# An antibody Fv against 4-hydroxybenzoyl-CoA thioesterase

The starting Fv sat across a helix and the neighbouring strands of its target, a 4-hydroxybenzoyl-CoA thioesterase from the PVC group. All structures and outcomes here were computed, not measured.

Target: MAHEFKMQRRVEFAETDTAGIVHFSNFFRYMESAEHAFFRSLGLRVHSHSESKIGGWARVNAACTYKSPLRNEDLVDVHLIVREKRTKSFIYDAVFTKQEDGKSIEVAHGSMTTVCIKNRAGDDALEATAIPKEVDALIEAAPPELVAEFLASSGRG

Starting design: VH: QVQLQQPGAELVKPGASVKLSCKASGYTSTSGSMHWVKQRPGRGLEWIGRIFTPFGVTAYNEKFKSKATLQVDKPSSTAYMQLSSLTSEDSAVYYCARMDYSGSSTFVYWGQGTTLTVSS VL: QAVVTQESALTTSPGETVTLTCRSSTGAVTTSNFANWVQEKPDHLFTGLIGGTSNRFPGVPARFSGSLIGDKAALTITGGQTEDEAIYFCALLIGATRVFGGGTKLTVL

Predicted starting complex, target first:
């Protein structure tokens, strides 16, 4: 079972602001893309299909703390961990780093909470539902010690 | 099976810097951290800090923040600790210890230590 | 600054059960301190035994077990053997740092 995912991406020009650094809001998109890549790496899709229903994941909370800027063309490493697995939800943490002169620079630390959802038949209402069996079988929470050290490194409470 | 290789000894002059190495072998874990520990006779063990080993995220004991710098070289699976502005108080045995995170378990493997002597 | 306290020395005999303890100055030890036990034998040979309070590492004999007893972390050696004569350190995660105890010298007579 998997509890973490690591990827690298290049900052695109369109993601930067007039100060020449990545606009803070793009870190939430970076976390979302990491979640999707995590699911793909397991042969899963964020949008799931079963019989006559289509499921998905809603973000109910997201936060990010910024430590160093990212600039156009920077290579950023994204380390996603599953902090917690609940009956209907996941809590993730993500740490963003870049390499400069052989040193690792911590750029940001993010978190997000996702809830498994479905549309009720016959209306547009969204309701929380249990994590699908195929996801539940492949994704686990990270070891508590890894989580504790991960959070302590970032300096977040 | 993880094995950690450290040089047996280093002799350096006061005021210099030194870079101690810890090469991991037998490694198959996708995630882990390398910890560094100082041992002086009669002083027990002191945790210096640790570094997560693909991306290099660090945490330090406050006592060592201005003394030690931790790095990793991903291609060689080698962790480094640089100690700056050496004094006789830095003479000690320095261990690396790797924590591997596999499934729900955490394992720790120790190197044999490097004896650092700071002498004029 | 947090202080982690261990017995300085304990004596046991082959076949007997002995328990080493690890106390924190900051409060009761819980699973959130991720108690780690390491054995030092002559020639500065360090071997990890227990991590995350109670997780025995591969290759470590089953006579070693980790637990919480009252407000302390504990290493129990059930049916101790002469080769268990060593110094045993515990380490606790306290805040963002790991803090080692002073070590317990175990003598097996």
């Amino acid at each position: 079972m998997a509890h973490e995912f690591k990827m690298q991406r290049r900052v695109e020009f369109a993601e930067t602001d007039t100060a020449g650094i990545v606009h803070f809001s793009n870190f939430f998109r970076y976390m979302e893309s990491a979640e999707h890549a995590f699911f793909r790496s397991l042969g899963l899709r964020v949008h799931s299909h079963s019989e006559s229903k289509i499921g998905g994941w809603a973000r109910v909370n997201a936060a990010c703390t910024y430590k160093s800027p990212l600039r156009n063309e920077d290579l950023v490493d994204v380390h996603l961990i599953v902090r917690e697995k609940r009956t209907k939800s996941f809590i993730y943490d993500a740490v963003f780093t870049k390499q400069e002169d052989g040193k690792s620079i911590e750029v940001a630390h993010g978190s997000m909470t996702t809830v498994c959802i479905k549309n009720r038949a016959g209306d547009d209402a969204l309701e929380a539902t249990a994590i699908p069996k195929e996801v539940d079988a492949l994704i686990e929470a990270a070891p508590p010690e890894l989580v504790a050290e991960f959070l302590a490194s970032s300096g977040r409470g | 099976q993880v094995q950690l290789q450290q040089p047996g000894a280093e002799l350096v002059k006061p005021g210099a810097s030194v870079k101690l190495s810890c090469k991991a072998s037998g490694y198959t874990s996708t995630s882990g951290s390398m910890h560094w520990v100082k041992q002086r006779p009669g002083r027990g063990l002191e945790w210096i800090g640790r570094i997560f080993t693909p991306f290099g995220v660090t945490a330090y004991n406050e006592k060592f923040k201005s003394k030690a710098t931790l790095q990793v070289d991903k291609p060689s699976s080698t962790a480094y600790m640089q100690l700056s502005s050496l004094t006789s108080e830095d003479s000690a045995v320095y261990y690396c210890a790797r924590m591997d995170y596999s499934g729900s378990s955490t394992f720790v493997y120790w190197g044999q230590g490097t004896t650092l002597t700071v002498s004029s | 600054q947090a202080v982690v306290t261990q017995e300085s020395a304990l004596t046991t005999s082959p076949g007997e059960t002995v328990t080493l303890t690890c106390r924190s100055s900051t409060g009761a030890v819980t699973t959130s301190n991720f108690a780690n036990w390491v054995q030092e034998k002559p020639d500065h040979l360090f071997t990890g035994l227990i991590g995350g309070t109670s997780n025995r590492f591969p290759g470590v004999p089953a006579r070693f077990s980790g637990s919480l007893i009252g407000d302390k972390a504990a290493l129990t050696i059930t049916g101790g053997q002469t080769e268990d004569e060593a110094i045993y350190f515990c380490a606790l995660l306290i805040g963002a740092t790991r803090v080692f105890g002073g070590g317990t010298k175990l003598t097996v007579l």

Binder residues are marked HC (heavy chain) or LC (light chain), and unmarked residues are the target's. Numbering is sequential along each chain.

On the helix, HC Arg50 formed a salt bridge with Glu149, and LC Arg98 paired with Glu145 and Glu149. HC Phe52, HC Met99, HC Tyr101 and LC Phe34 lay against the same helix. On the strands, HC Ser31 hydrogen-bonded to Glu4, while HC Phe55 covered Lys6 and His79.

## The heavy-chain loops between strands and helix

Predicted affinity after HC Pro54Asn and HC Ser105Thr stood above that of the starting design. HC Asn54 replaced proline's packing on Lys6 with a backbone hydrogen bond. HC Thr105 lost serine's faint contact with Pro143, and HC Arg50 released the Glu149 backbone. The new bond may have helped, though neither mutation was tested alone. Both were kept.

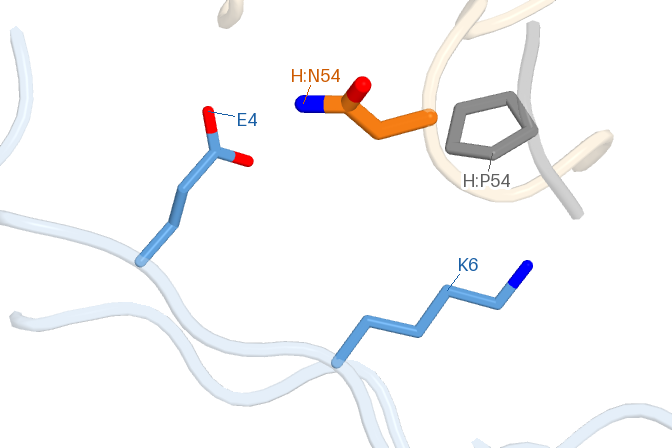
HC Pro54Asn beside Glu4 and Lys6, with the old side chain gray, the new one orange and target residues blue. The close-ups each come from a single predicted structure, whose polar contacts are dashed; the discussion ignores those that don't recur across predictions.

According to the prediction, the variant with HC Phe52Tyr, HC Phe55Lys and HC Gly56Thr bound worse than the running best. HC Tyr52 hydrogen-bonded to Glu149 but left Phe150, HC Lys55 exchanged packing on Lys6 and His79 for a salt bridge with Glu4, and HC Thr56 grazed Lys6. The polar gains apparently did not repay the lost packing.

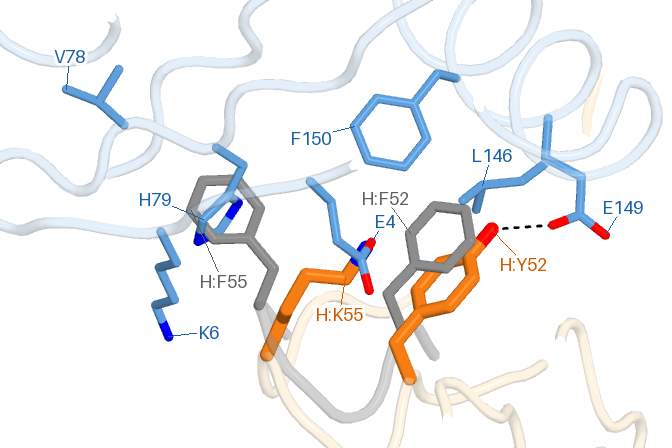
HC Phe55Lys and HC Phe52Tyr among Glu4, Lys6, His79, Leu146, Glu149 and Phe150.

With HC Tyr101Trp and HC Gly103Ile in place, the target was predicted to be engaged less well. Tryptophan lay against Pro143 and Leu146 without tyrosine's hydrogen bond to Glu149, and isoleucine found no lasting contact. The pose shifted, perhaps to fit the added bulk, and HC Ser31 lost its bond to Glu4.

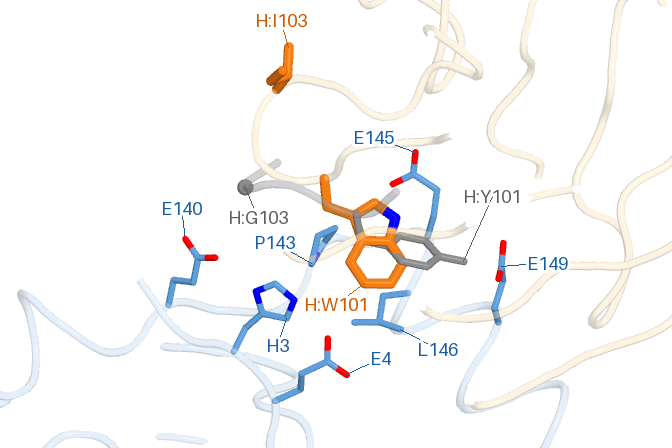
HC Tyr101Trp and HC Gly103Ile with Pro143, Glu145, Leu146 and Glu149.

HC Phe52Val, HC Phe55Thr and HC Tyr101Ile left computed binding about as it was. The three aromatic residues' contacts vanished and the Fv took a different pose, with valine on Glu4 and the other two hardly touching the target. The tie therefore said little about the original pose, and the mutations were not kept.

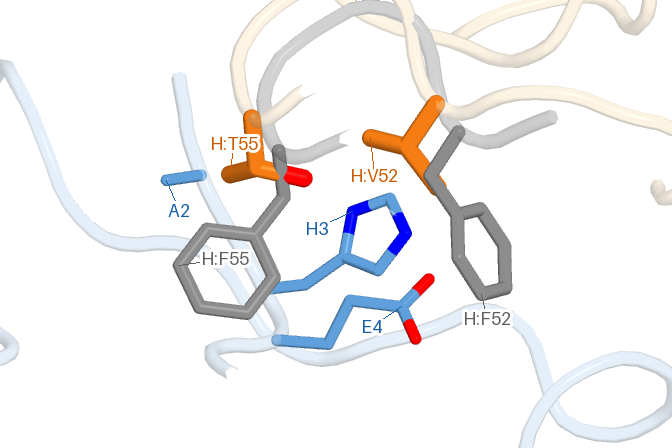
HC Phe55Thr and HC Phe52Val near Ala2, His3 and Glu4, with the old binder laid onto the new pose.

Modelled affinity after HC Val57Leu rose above that of the running best. Valine had only brushed Val95, Thr97 and Ser104, whereas leucine settled against Ser153, and HC Phe55 gained packing on Glu4. The longer side chain probably spanned a gap, and it was carried forward.

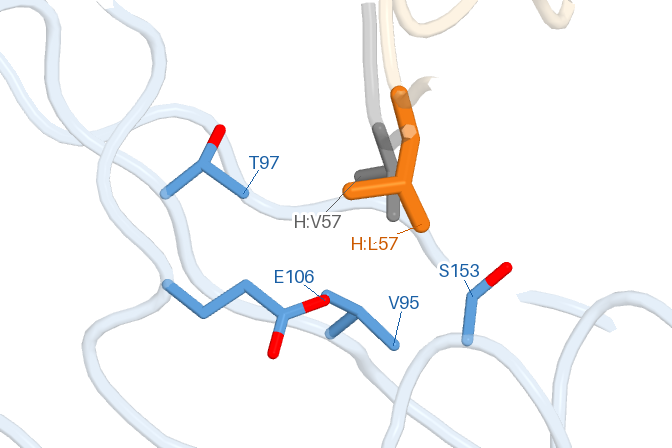
HC Val57Leu with Val95, Thr97, Glu106 and Ser153.

## Around Glu145, Glu149 and Glu4

The HC Leu57Ile and LC Arg98Tyr variant was predicted to bind far worse than the running best. No reliable pose emerged, so new contacts could not be read. Tyrosine cannot replace arginine's salt bridges to Glu145 and Glu149, a plausible cause, although isoleucine may also have fitted poorly against Ser153.

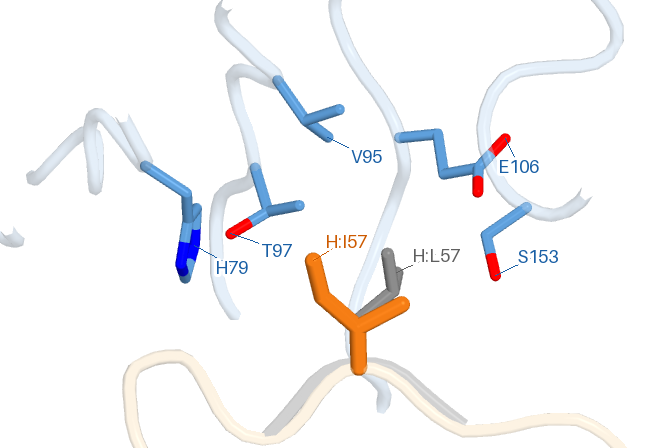
HC Leu57Ile near His79, Val95 and Ser153, with the variant laid onto the earlier pose.

With HC Ser31Tyr, HC Thr105Phe and LC Ala96Phe, modelled engagement was far poorer. Serine had hydrogen-bonded to His3 and Glu4, and alanine had rested on Ala152. Three added rings may have crowded the interface, but the variant could not be placed with confidence.

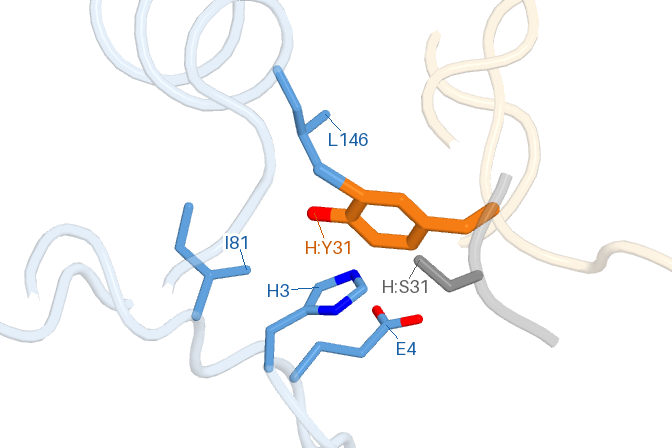
HC Ser31Tyr with His3, Glu4, Ile81 and Leu146.

HC Gly32Lys and HC Asn54Glu left predicted binding essentially unchanged and were dropped. Lysine, like glycine, made no stable contact, and glutamate skimmed Lys6 much as asparagine had by then. Neither new charge found a firm partner, and added helix contacts from HC Arg50 and HC Tyr101 brought no net benefit.

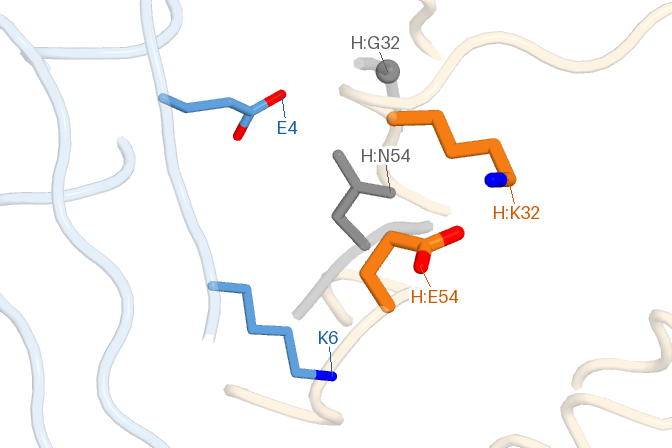
HC Asn54Glu and HC Gly32Lys with Glu4 and Lys6.

Computed affinity after HC Arg50Asn fell below that of the running best. Arginine's hydrogen bond to Ser153 disappeared, and asparagine scarcely reached Glu149. HC Ser33 and HC His35 bonded to that glutamate, but seemingly could not substitute for a long, positive side chain beside the acidic helix.

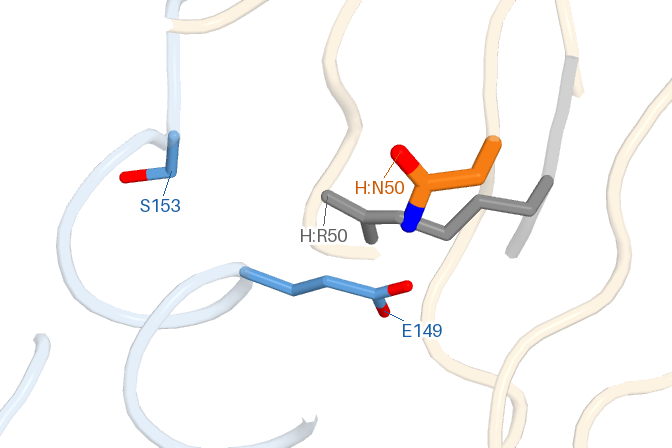
HC Arg50Asn with Glu149 and Ser153.

According to the prediction, the HC Ser31Asp and LC Leu93Phe variant bound about as well as the running best. Aspartate gave up serine's bonds to His3 and Glu4 and put a negative charge near Glu4. Phenylalanine met Ala148, where leucine had met Glu149. A loss and a gain may have cancelled, and the variant was set aside.

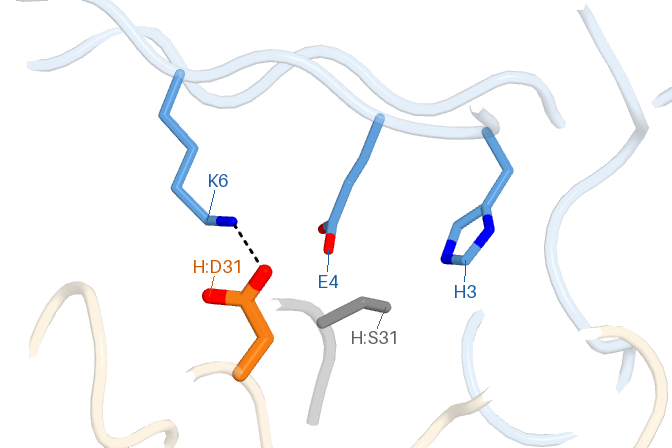
HC Ser31Asp with His3, Glu4 and Lys6.

## The helix face and the adjoining strands

With HC Phe52Leu and LC Leu93Phe in place, predicted engagement was far better than by the running best. HC Leu52 retained the contacts with Leu146, Glu149 and Phe150, while LC Phe93 covered Ala148 as well as Glu149. New hydrogen bonds joined HC Ser33 to Glu149 and HC Asn54 to Glu4. Trimming one side chain while enlarging the other may have seated the helix more snugly. Both mutations were kept.

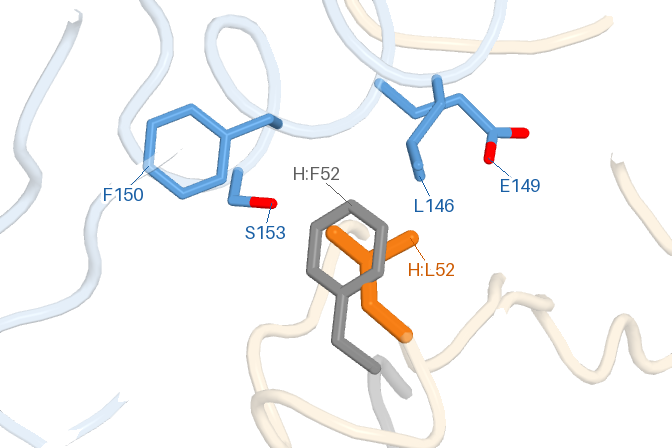
HC Phe52Leu with Leu146, Glu149, Phe150 and Ser153.

HC Asn54Ser, HC Phe55Leu and HC Tyr101Leu weakened modelled binding. Serine bonded to Lys6 instead of Glu4. HC Leu55 held His79 and Phe150 and reached Val95, but left Glu4 and Lys6. HC Leu101 lost tyrosine's packing on Glu145 and its bond to Glu149. Reduced contact with these glutamates may have outweighed the gains.

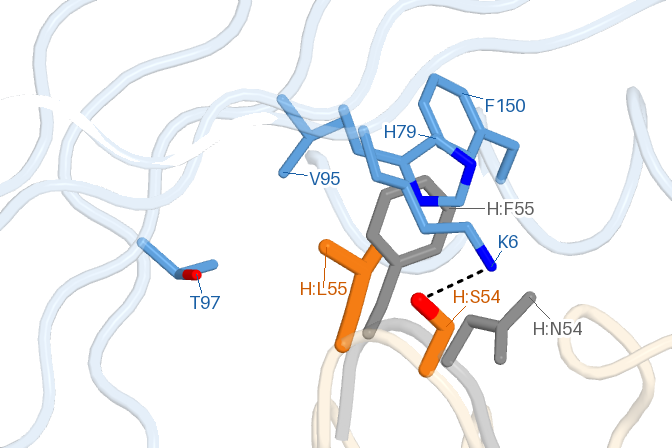
HC Phe55Leu and HC Asn54Ser near Lys6, His79, Val95 and Phe150, with the old binder laid onto the new pose.

Expected affinity after HC Thr58Leu and LC Phe34Arg stood below that of the running best. HC Leu58 gained a backbone bond with Ser154, and LC Arg34 formed a salt bridge with Glu145 but gave up the ring's contact with Ala148. HC Ser33 and HC Tyr101 lost their bonds to Glu149, so the new links possibly cost more than they supplied.

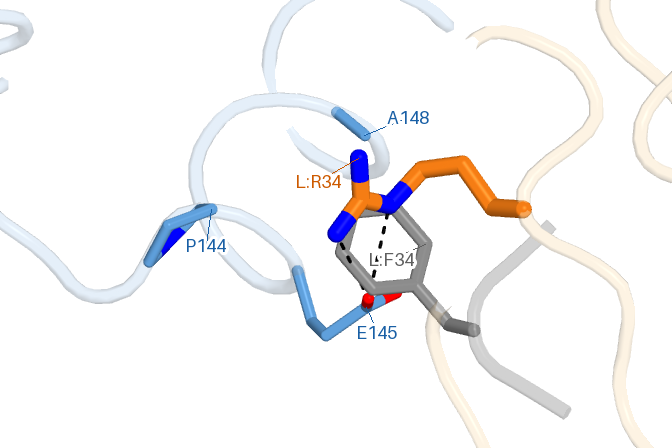
LC Phe34Arg with Pro144, Glu145 and Ala148.

The HC Ser33Arg and HC Gly103Leu variant bound far worse in the prediction. Arginine traded serine's bond to Glu149 for a salt bridge with Glu4 and packing on Leu146, while leucine found no steady partner. The pose moved, breaking the HC Ser31 bond to His3 and rearranging HC Arg50 at Glu149, which suggested too little room for the larger residues.

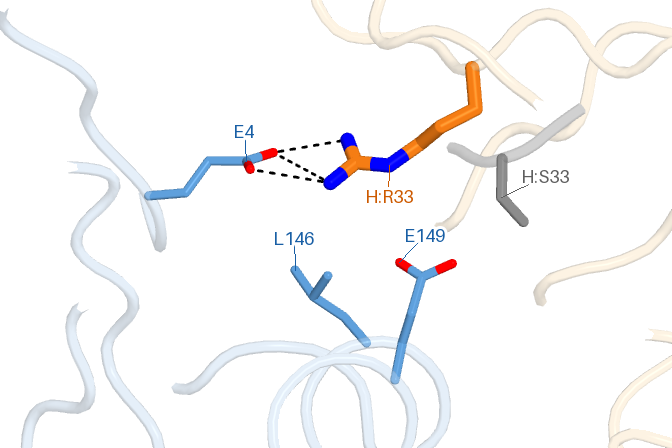
HC Ser33Arg with Glu4, Leu146 and Glu149.

With HC Leu57Ala and LC Gly95Asp, computed engagement was poorer than by the running best. Leucine had by now nestled among His79, Val95, Phe150 and Ser153, whereas alanine only grazed Ser153. Aspartate made no lasting contact. Uncovering that largely hydrophobic patch was the likelier cost, though it was not isolated.

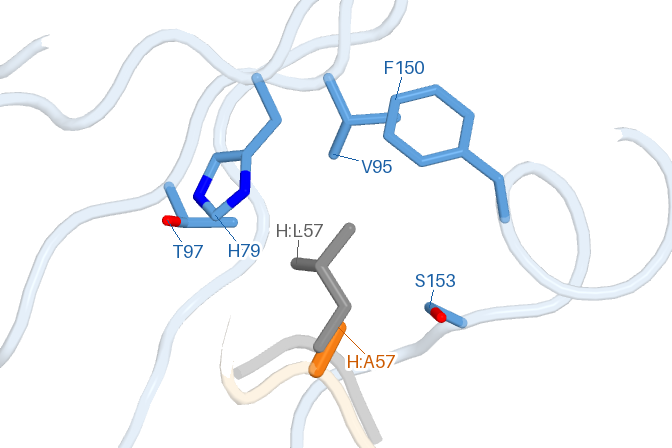
HC Leu57Ala with His79, Val95, Thr97, Phe150 and Ser153.

## CDR-H1 and the flanks of the helix

HC Ser31Arg and HC Tyr101Asp greatly weakened predicted binding. Arginine lost serine's bonds to His3 and Glu4. Aspartate merely brushed Pro144, where tyrosine had covered Pro143, Glu145 and Leu146 and bonded to Glu149. The pose shifted, and repulsion from the acidic helix may have compounded the lost packing.

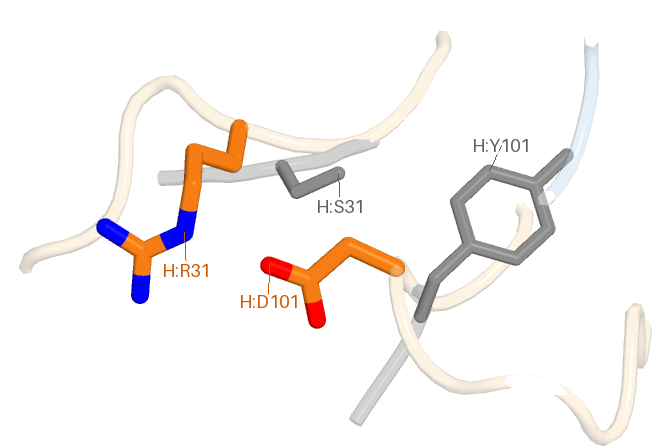
HC Tyr101Asp and HC Ser31Arg, with the old binder laid onto the new pose and no target residue near enough to draw.

Predicted affinity after HC Gly32Gln, LC Phe57Gln and LC Ala96Gly stood above that of the running best. Neither glutamine site had steady target contact before or after, and glycine loosened alanine's contact with Ala152. At Glu149, HC Arg50 gained a salt bridge while HC Ser33 lost its bond. These contacts did not clearly explain the improvement. All three mutations were kept.

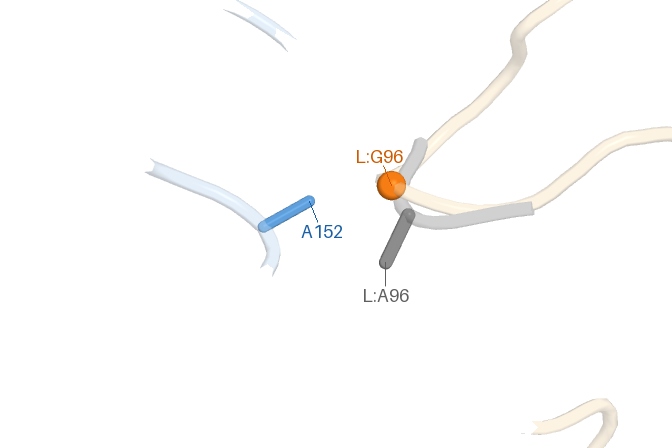
LC Ala96Gly beside Ala152.

## The whole interface

The best design carried HC Gly32Gln, HC Phe52Leu, HC Pro54Asn, HC Val57Leu, HC Ser105Thr, LC Phe57Gln, LC Leu93Phe and LC Ala96Gly. It was predicted to bind far better than the start, through a confidently modelled interface.

Final design: VH: QVQLQQPGAELVKPGASVKLSCKASGYTSTSQSMHWVKQRPGRGLEWIGRILTNFGLTAYNEKFKSKATLQVDKPSSTAYMQLSSLTSEDSAVYYCARMDYSGSTTFVYWGQGTTLTVSS VL: QAVVTQESALTTSPGETVTLTCRSSTGAVTTSNFANWVQEKPDHLFTGLIGGTSNRQPGVPARFSGSLIGDKAALTITGGQTEDEAIYFCALFIGGTRVFGGGTKLTVL

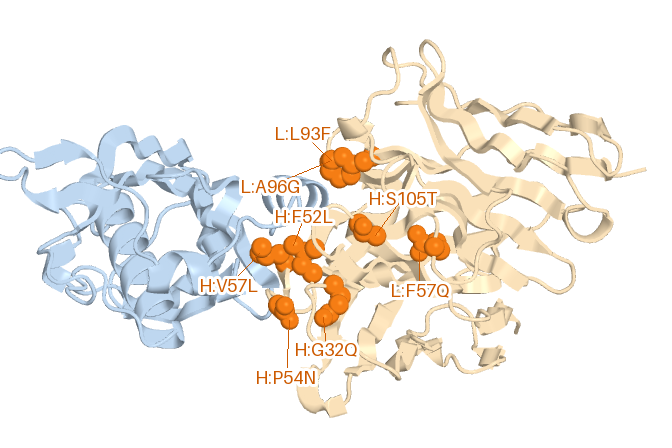
The final complex, with the target pale blue, the binder pale orange and side chains changed from the start as orange spheres.

The predictions favored arginines at HC 50 and LC 98 facing the helix glutamates, surrounded by hydrophobic packing. That meant HC Leu52 on Leu146 and Phe150 together with LC Phe93 on Ala148 and Glu149, plus the rings of HC Tyr101 and LC Phe34 near the helix's start. Toward the strands, they favored HC Leu57 reaching Val95 and Ser153, HC Phe55 over Lys6 and His79, and the small, neutral HC Ser31 and HC Asn54 hydrogen-bonding to Glu4.

They disfavored removing those arginines, shortening HC Leu57, swapping contacting rings for charged residues, and adding bulk at HC 31, HC 33 or HC 103, although most of this evidence came from combined mutations. A new salt bridge did not rescue variants that gave up established packing or hydrogen bonds.